The target is a DUF2188 domain-containing protein from Microvirga: MSEQDLYVIRASGEGWAVHLGEETLGRFGERPQAIEAAVVVAEASARQGKAAGVVLEEGDDQVPIWDAGRDAYSDLS

The starting binder is a nanobody (VHH): QLQLVESGGGLVQAGGSMRLSCAASRNIPPFNLGWHRQAPGKQRELVAKIEDGTIDYADSVKGRFTISRDNTKNTVYLQMNSLKVEDTAVYYCAARNIIGGETYWGQGTQVTVSS

Co-folded model of the target and the binder:
Amino acid sequence: MSEQDLYVIRASGEGWAVHLGEETLGRFGERPQAIEAAVVVAEASARQGKAAGVVLEEGDDQVPIWDAGRDAYSDLS
Amino acid sequence: QLQLVESGGGLVQAGGSMRLSCAASRNIPPFNLGWHRQAPGKQRELVAKIEDGTIDYADSVKGRFTISRDNTKNTVYLQMNSLKVEDTAVYYCAARNIIGGETYWGQGTQVTVSS
């Protein structure tokens, strides 16, 4: 219940970063690359039995991009 | 940054068994995981790796060593059976970030196999 691997994509300098908690996992020049990378690690979490998701951070908003369970984010591509 | 701490090493007789543990400071699913070893005067070599659901071993340890993980404890294990003198080395836990390409190493734990 308590532990979800939530991967967050944030603007970072002139590019984009993928975070898990307070740690930066990678930096990318273009947002689509950051999204793709975030999904790669979220899928790894899901294949390993962890609840996992990807959100895009835009200002104060978090936009759901991907969810392993198909529950709260079932309309993701 | 990901921190890895190995434990479980020591002195063991040939033919014996030993289990190494590697405690990770954070969630391990975003990492490809492995054990490497370095004998005195030799280059560090891969012993075992687990990448997603795929496990691979060096030929010299197949059938004797088993890598596993427990994601709830953020721990990677190496079960070593039928140990040989040539297995004597410092054993390092390694984790490679799937999307960043960085490799994180533990401090190493000594395994000494006596004849």

The site spans a target helix, carrying A37, V40, V41, A44, S45, R47 and Q48, and strands carrying D5, V18, L20, E23, L25 and F28. It combines a hydrophobic patch with several polar side chains. The binder meets it with CDR1 (R26, N27, P29, P30, F31) and CDR3 (N97, I98, I99). D52 in CDR2 forms a salt bridge with target R47, and framework residues R69 and N71 hydrogen-bond to target Q48. Numbering is sequential along each chain and follows no antibody scheme.

Each round compares one binder mutation with the reference, the best design so far. All structures and outcomes express a prediction model's judgment of the interface, and none is a laboratory measurement.

## Round 1: P30->T

Binder P30 rests against target V41, so what happens with P30->T?

Predicted binding is weaker, and the starting design remains the reference. The model cannot place the variant with confidence. Proline's ring may hold CDR1 in a shape that threonine does not maintain.

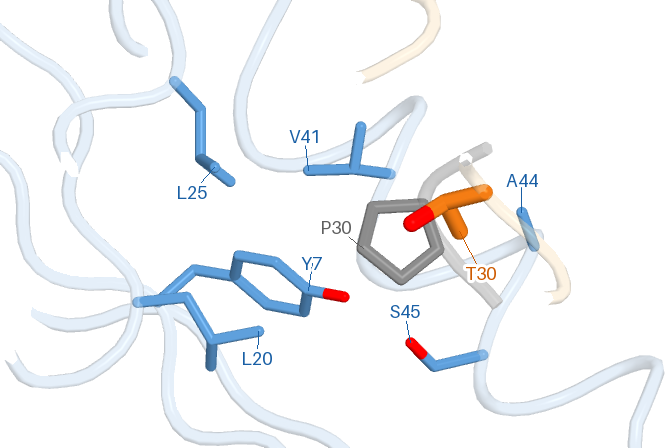
P30->T is shown with the old side chain in gray, the new one in orange, and target residues including L20, L25 and V41 in blue. Here and below, any dashes link polar atoms that lie close in one sampled model; the text goes by what most predictions agree on, which may be fewer bonds.

## Round 2: G100->S

What does G100->S do in CDR3, where glycine only grazes target L25?

Predicted binding is essentially unchanged, so the mutation is not kept. Serine also just brushes L25. Elsewhere, binder P29 trades target S45 for L20 and L25, and binder P30 gains target A44. Binder R26 loses its hydrogen bond to the target's L20 backbone, and N27 its packing against target D5. These shifts appear to bring no net benefit.

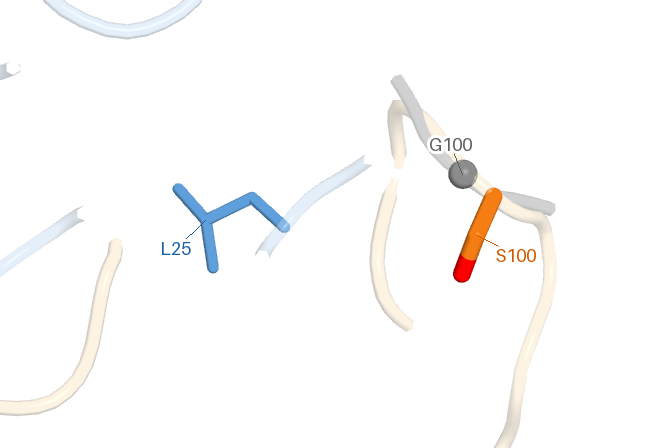
G100->S is shown with target L25.

## Round 3: P29->G

Binder P29 lies against target S45 and Q48, and its backbone hydrogen-bonds to Q48. How does P29->G fare?

The mutation is predicted to impair binding and is set aside. No reliable pose emerges. Glycine removes the side chain and frees the backbone, which probably loosens the loop without offering a contact in return.

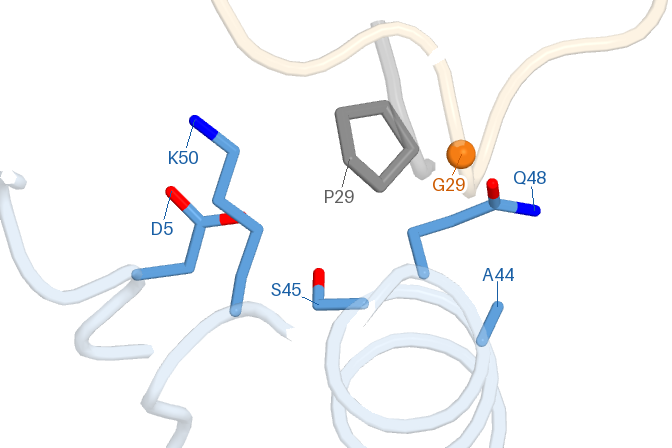
P29->G is shown with target D5, S45 and Q48.

## Round 4: P29->S

What if the same proline, packed against target S45 and Q48, is replaced through P29->S?

Predicted binding is much stronger, and this variant becomes the reference. S29 keeps the backbone hydrogen bond to Q48 and adds side-chain hydrogen bonds to target D5 and Q48. A small hydroxyl group seems well suited to this polar corner.

The surrounding loop adjusts too. Binder N27 shifts its packing from target D5 to L20, binder P30 leaves target V41 and gains L25, and binder R26 loses its bond to the target's L20 backbone.

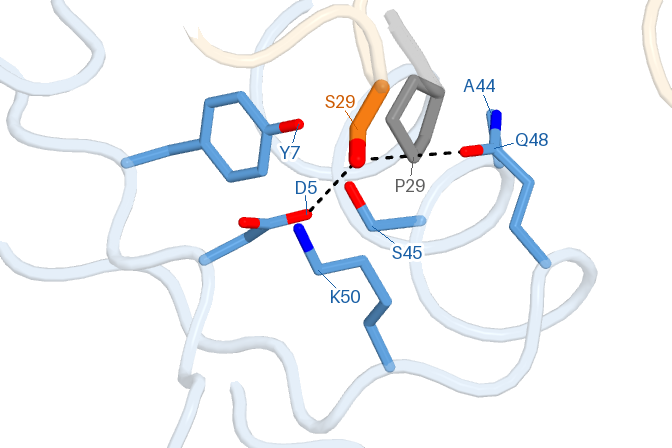
P29->S is shown with target D5, S45, Q48 and K50.

## Round 5: S29->R

With binder S29 now hydrogen-bonded to target D5 and Q48, what follows from S29->R?

The variant is far less likely to bind, by the model, and serine stays. Its placement is too uncertain to assign contacts. Arginine could in principle pair with D5, but it may be too long for this space, and target K50 could repel it.

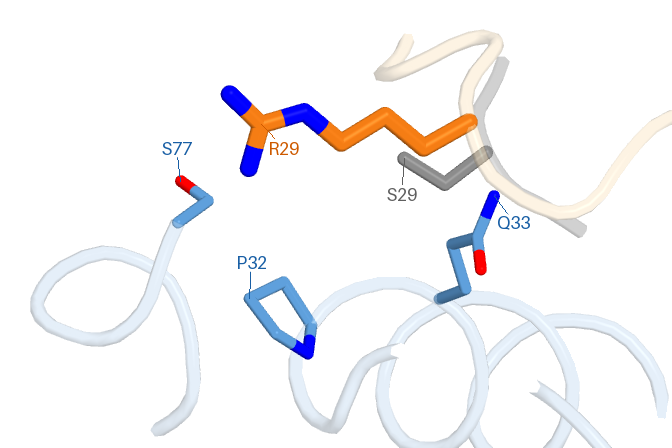
S29->R is shown with target P32, Q33 and S77, with the reference binder overlaid on the variant's pose.

## Round 6: P30->V

In the reference, binder P30 sits against target L20 and L25. What is the effect of P30->V?

Predicted binding is sharply reduced, so proline is retained. The model finds no convincing arrangement for the complex. Valine is hydrophobic yet falls short, as polar threonine does, which suggests that the ring's shape or backbone restraint matters. Both replacements also branch close to the backbone, which may fit poorly here.

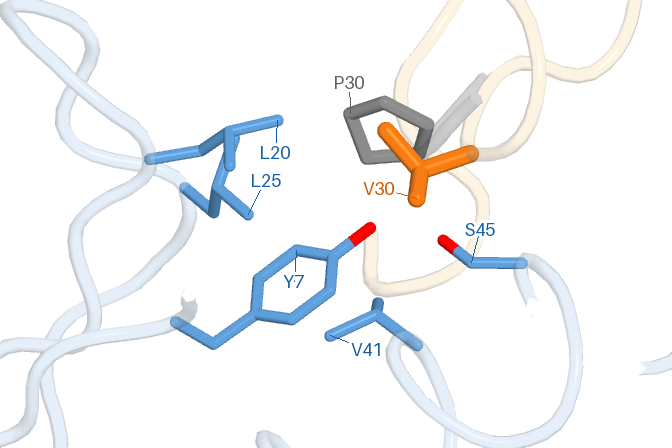
P30->V is shown with target L20, L25 and V41.

## Round 7: N27->W

Binder N27 hydrogen-bonds to target D5 and leans on L20. How does the design respond to N27->W?

The change is predicted to diminish binding greatly and is dropped. There is no dependable pose to inspect. Tryptophan offers more hydrophobic surface, but its bulk probably disrupts the close approach that asparagine makes to D5.

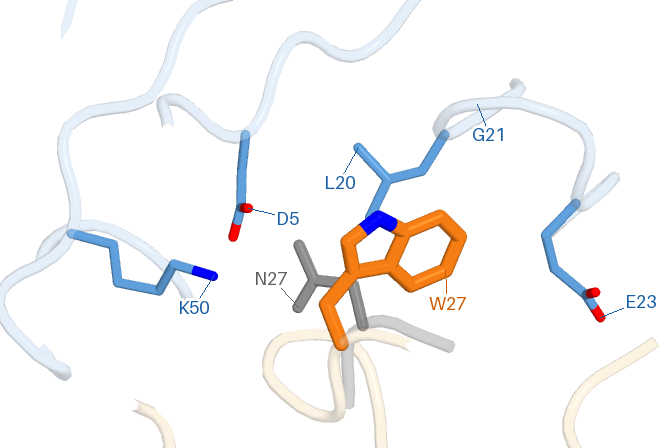
N27->W is shown with target D5, L20, E23 and K50.

## Round 8: F31->M

Binder F31 touches target L25 in the starting design but has no consistent target contact in the reference. What does F31->M bring?

Predicted binding is much weaker, and the reference stands. The variant's pose is uncertain, and direct contacts do not explain the loss. The aromatic ring may support the shape of CDR1 in a way that flexible methionine cannot.

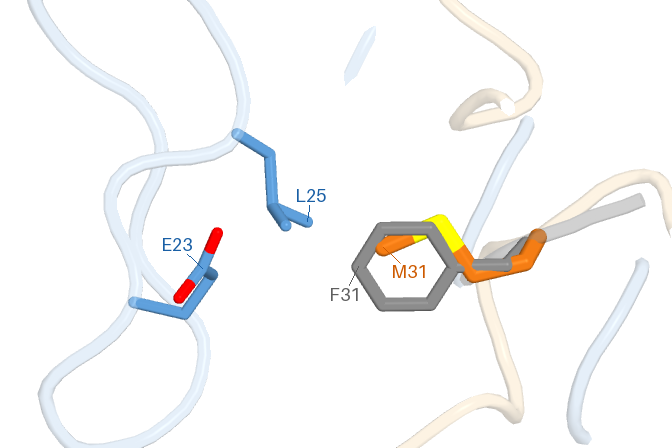
F31->M is shown with target E23 and L25.

## Round 9: S29->F

What happens when S29->F puts an aromatic ring in place of the hydroxyl bonded to target D5 and Q48?

This is predicted to impair binding severely, so S29 remains. The model does not settle on a trustworthy complex. Phenylalanine cannot make serine's side-chain hydrogen bonds and, like arginine, is probably too large for the position.

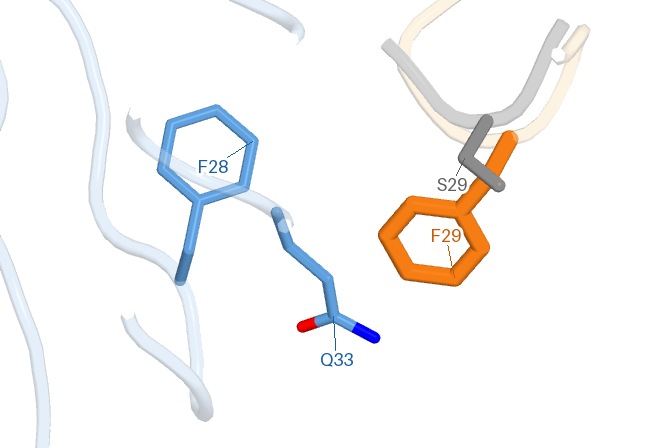
S29->F is shown with target F28 and Q33, with the reference binder overlaid on the variant's pose.

## Round 10: F31->V

How does F31->V play out, given that binder F31 has no lasting partner on the target?

By the model, the variant is much less likely to bind, and it is not carried forward. Its position on the target is unresolved, so contacts again give no explanation. Together with methionine, valine suggests that hydrophobicity alone cannot stand in for the ring.

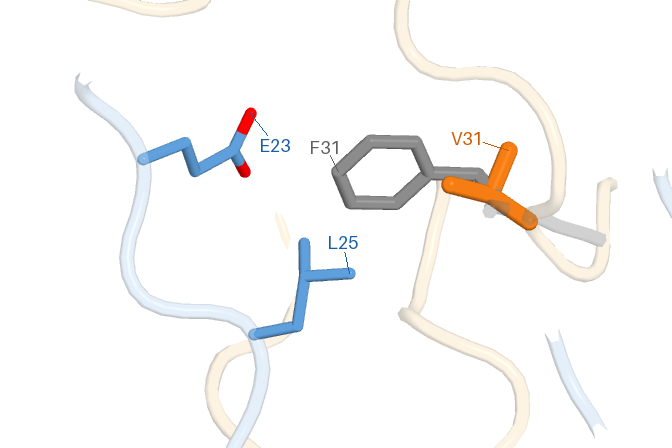
F31->V is shown with target E23 and L25.

## Round 11: N97->Y

In CDR3, N97 hydrogen-bonds to the backbone of target L25. What comes of N97->Y?

Predicted binding is greatly reduced, and asparagine is kept. The new contacts cannot be read with confidence. A bond to a strand's backbone demands a particular distance and angle, which the longer tyrosine is unlikely to reproduce.

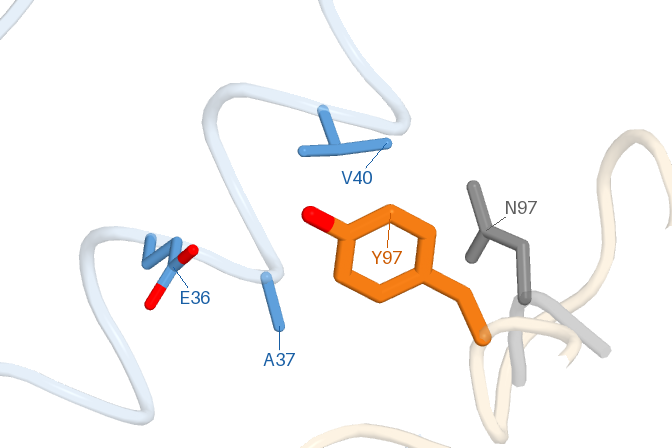
N97->Y is shown with target E36, A37 and V40, with the reference binder overlaid on the variant's pose.

## Round 12: N27->Y

What does N27->Y do where the binder's asparagine bonds to target D5 and touches L20?

It leaves predicted binding far weaker, and the reference is unchanged. As with tryptophan, no clear binding mode appears. Both rings carry a hydrogen-bond donor, so the likely problem is their size and shape.

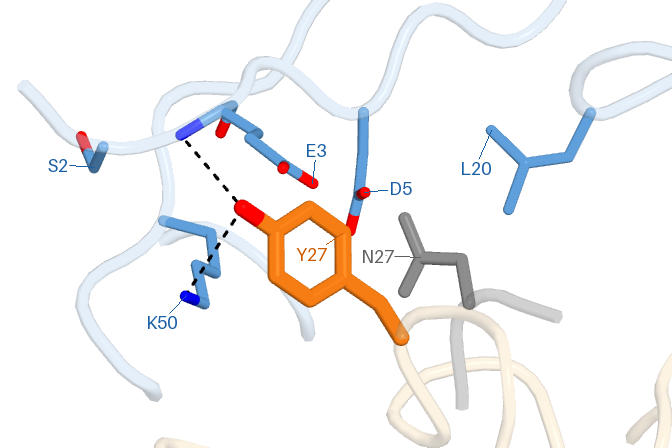
N27->Y is shown with target D5, L20 and K50.

## Round 13: I98->T

I98 in CDR3 presses against V41 on the target helix. How does I98->T compare?

The mutation is predicted to diminish binding markedly, so isoleucine stays. The model is unsure where this binder sits. Threonine keeps the branched shape but is smaller and more polar, probably making it a poor cover for hydrophobic V41.

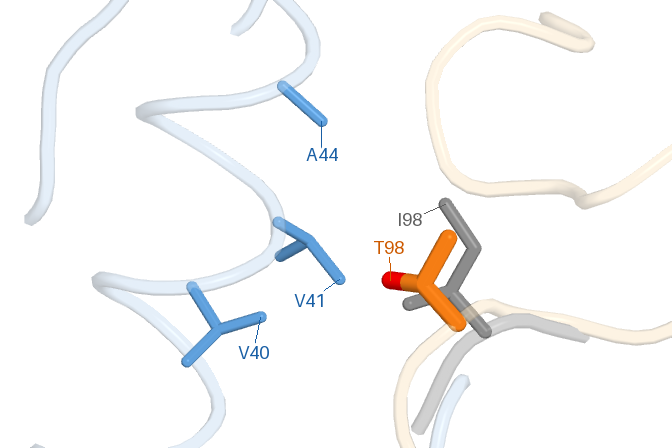
I98->T is shown with target V40, V41 and A44.

## Round 14: F31->Y

Binder F31 still lacks a stable contact with the target. What is the result of F31->Y?

Predicted binding is improved, and Y31 joins S29 in the new reference. Tyrosine makes a hydrogen bond to target E23. It likely preserves whatever support the ring provides, which methionine and valine lack, while its hydroxyl reaches an acidic partner.

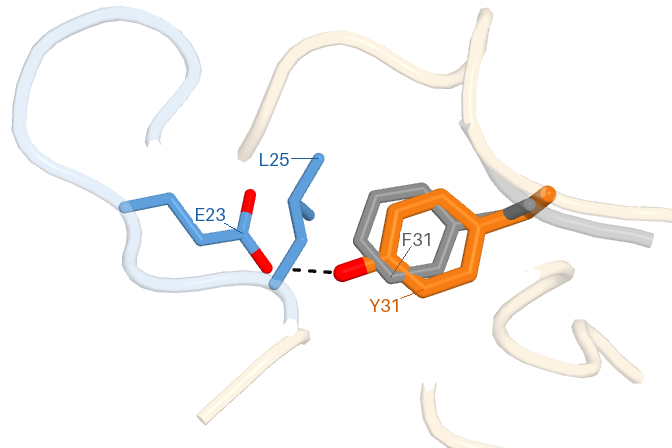
F31->Y is shown with target E23 and L25.

## Round 15: G100->T

Binder G100 makes only glancing contact with target L25. Where does G100->T lead?

The mutation is predicted to boost binding and enters the reference. T100 lightly brushes target L25 and G26, and binder Y31 now packs against target E23 as well as bonding to it.

These small changes explain the gain only in part. Threonine's branched side chain may steady CDR3 more than serine does. However, the serine variant lacks S29 and Y31, so the difference cannot be assigned to the extra methyl group alone.

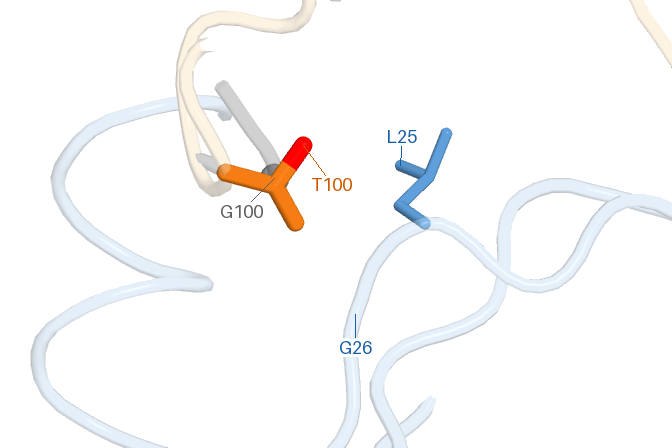
G100->T is shown with target L25 and G26.

## Round 16: I98->R

What happens when I98->R brings a positive charge to the binder position that covers target V41?

Predicted binding is much weaker, and I98 is retained. Arginine lies against target A44 instead of V41, with its charge close to target R47. Repulsion probably compounds the loss of hydrophobic packing, a loss that may also explain the threonine result.

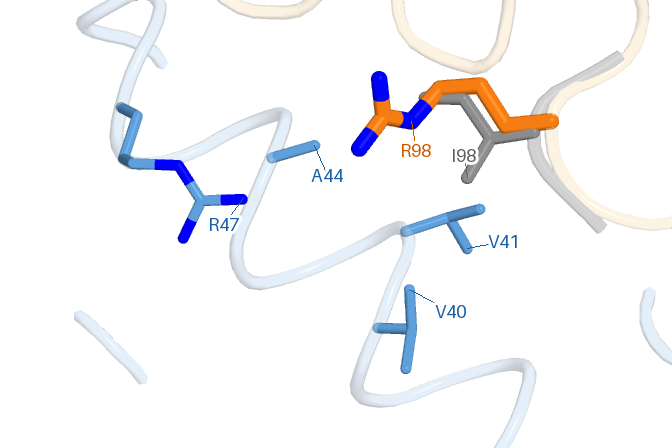
I98->R is shown with target V41, A44 and R47.

## The resulting design

The best design carries P29->S, F31->Y and G100->T: QLQLVESGGGLVQAGGSMRLSCAASRNISPYNLGWHRQAPGKQRELVAKIEDGTIDYADSVKGRFTISRDNTKNTVYLQMNSLKVEDTAVYYCAARNIITGETYWGQGTQVTVSS

Its predicted binding is much stronger than that of the start, and the model is confident in its interface.

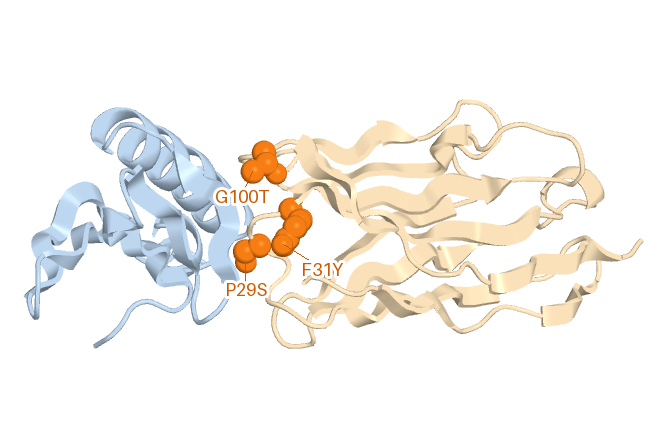
The whole final complex is shown with the target in pale blue, the binder in pale orange, and the side chains that differ from the start as orange spheres.

## What does this target want from a binder?

In CDR1, the predictions favor compact polar side chains facing target D5. Binder N27 and S29 both hydrogen-bond to it, and in the final design S29 also bonds to target K50 and, through its backbone, to Q48. Proline is preferred at position 30, against target L20 and L25. Position 31 favors an aromatic ring, best of those tried a tyrosine that bonds to target E23.

In CDR3, the predictions favor N97 for its bond to the target's L25 backbone, hydrophobic I98 on target V41, and threonine over glycine at position 100. Binder I99 covers target V18, L25, F28, A37 and V41 and looks central, although no round tests it. Also untested are binder R26 against target E23, D52 paired with target R47, and R69 and N71 bonded to target Q48.

The model disfavors bulky residues at binder positions 27, 29 and 97, glycine at 29, threonine or valine at 30, and loss of the ring at 31. It also argues against a polar side chain at 98, including a positive one that would sit beside target R47.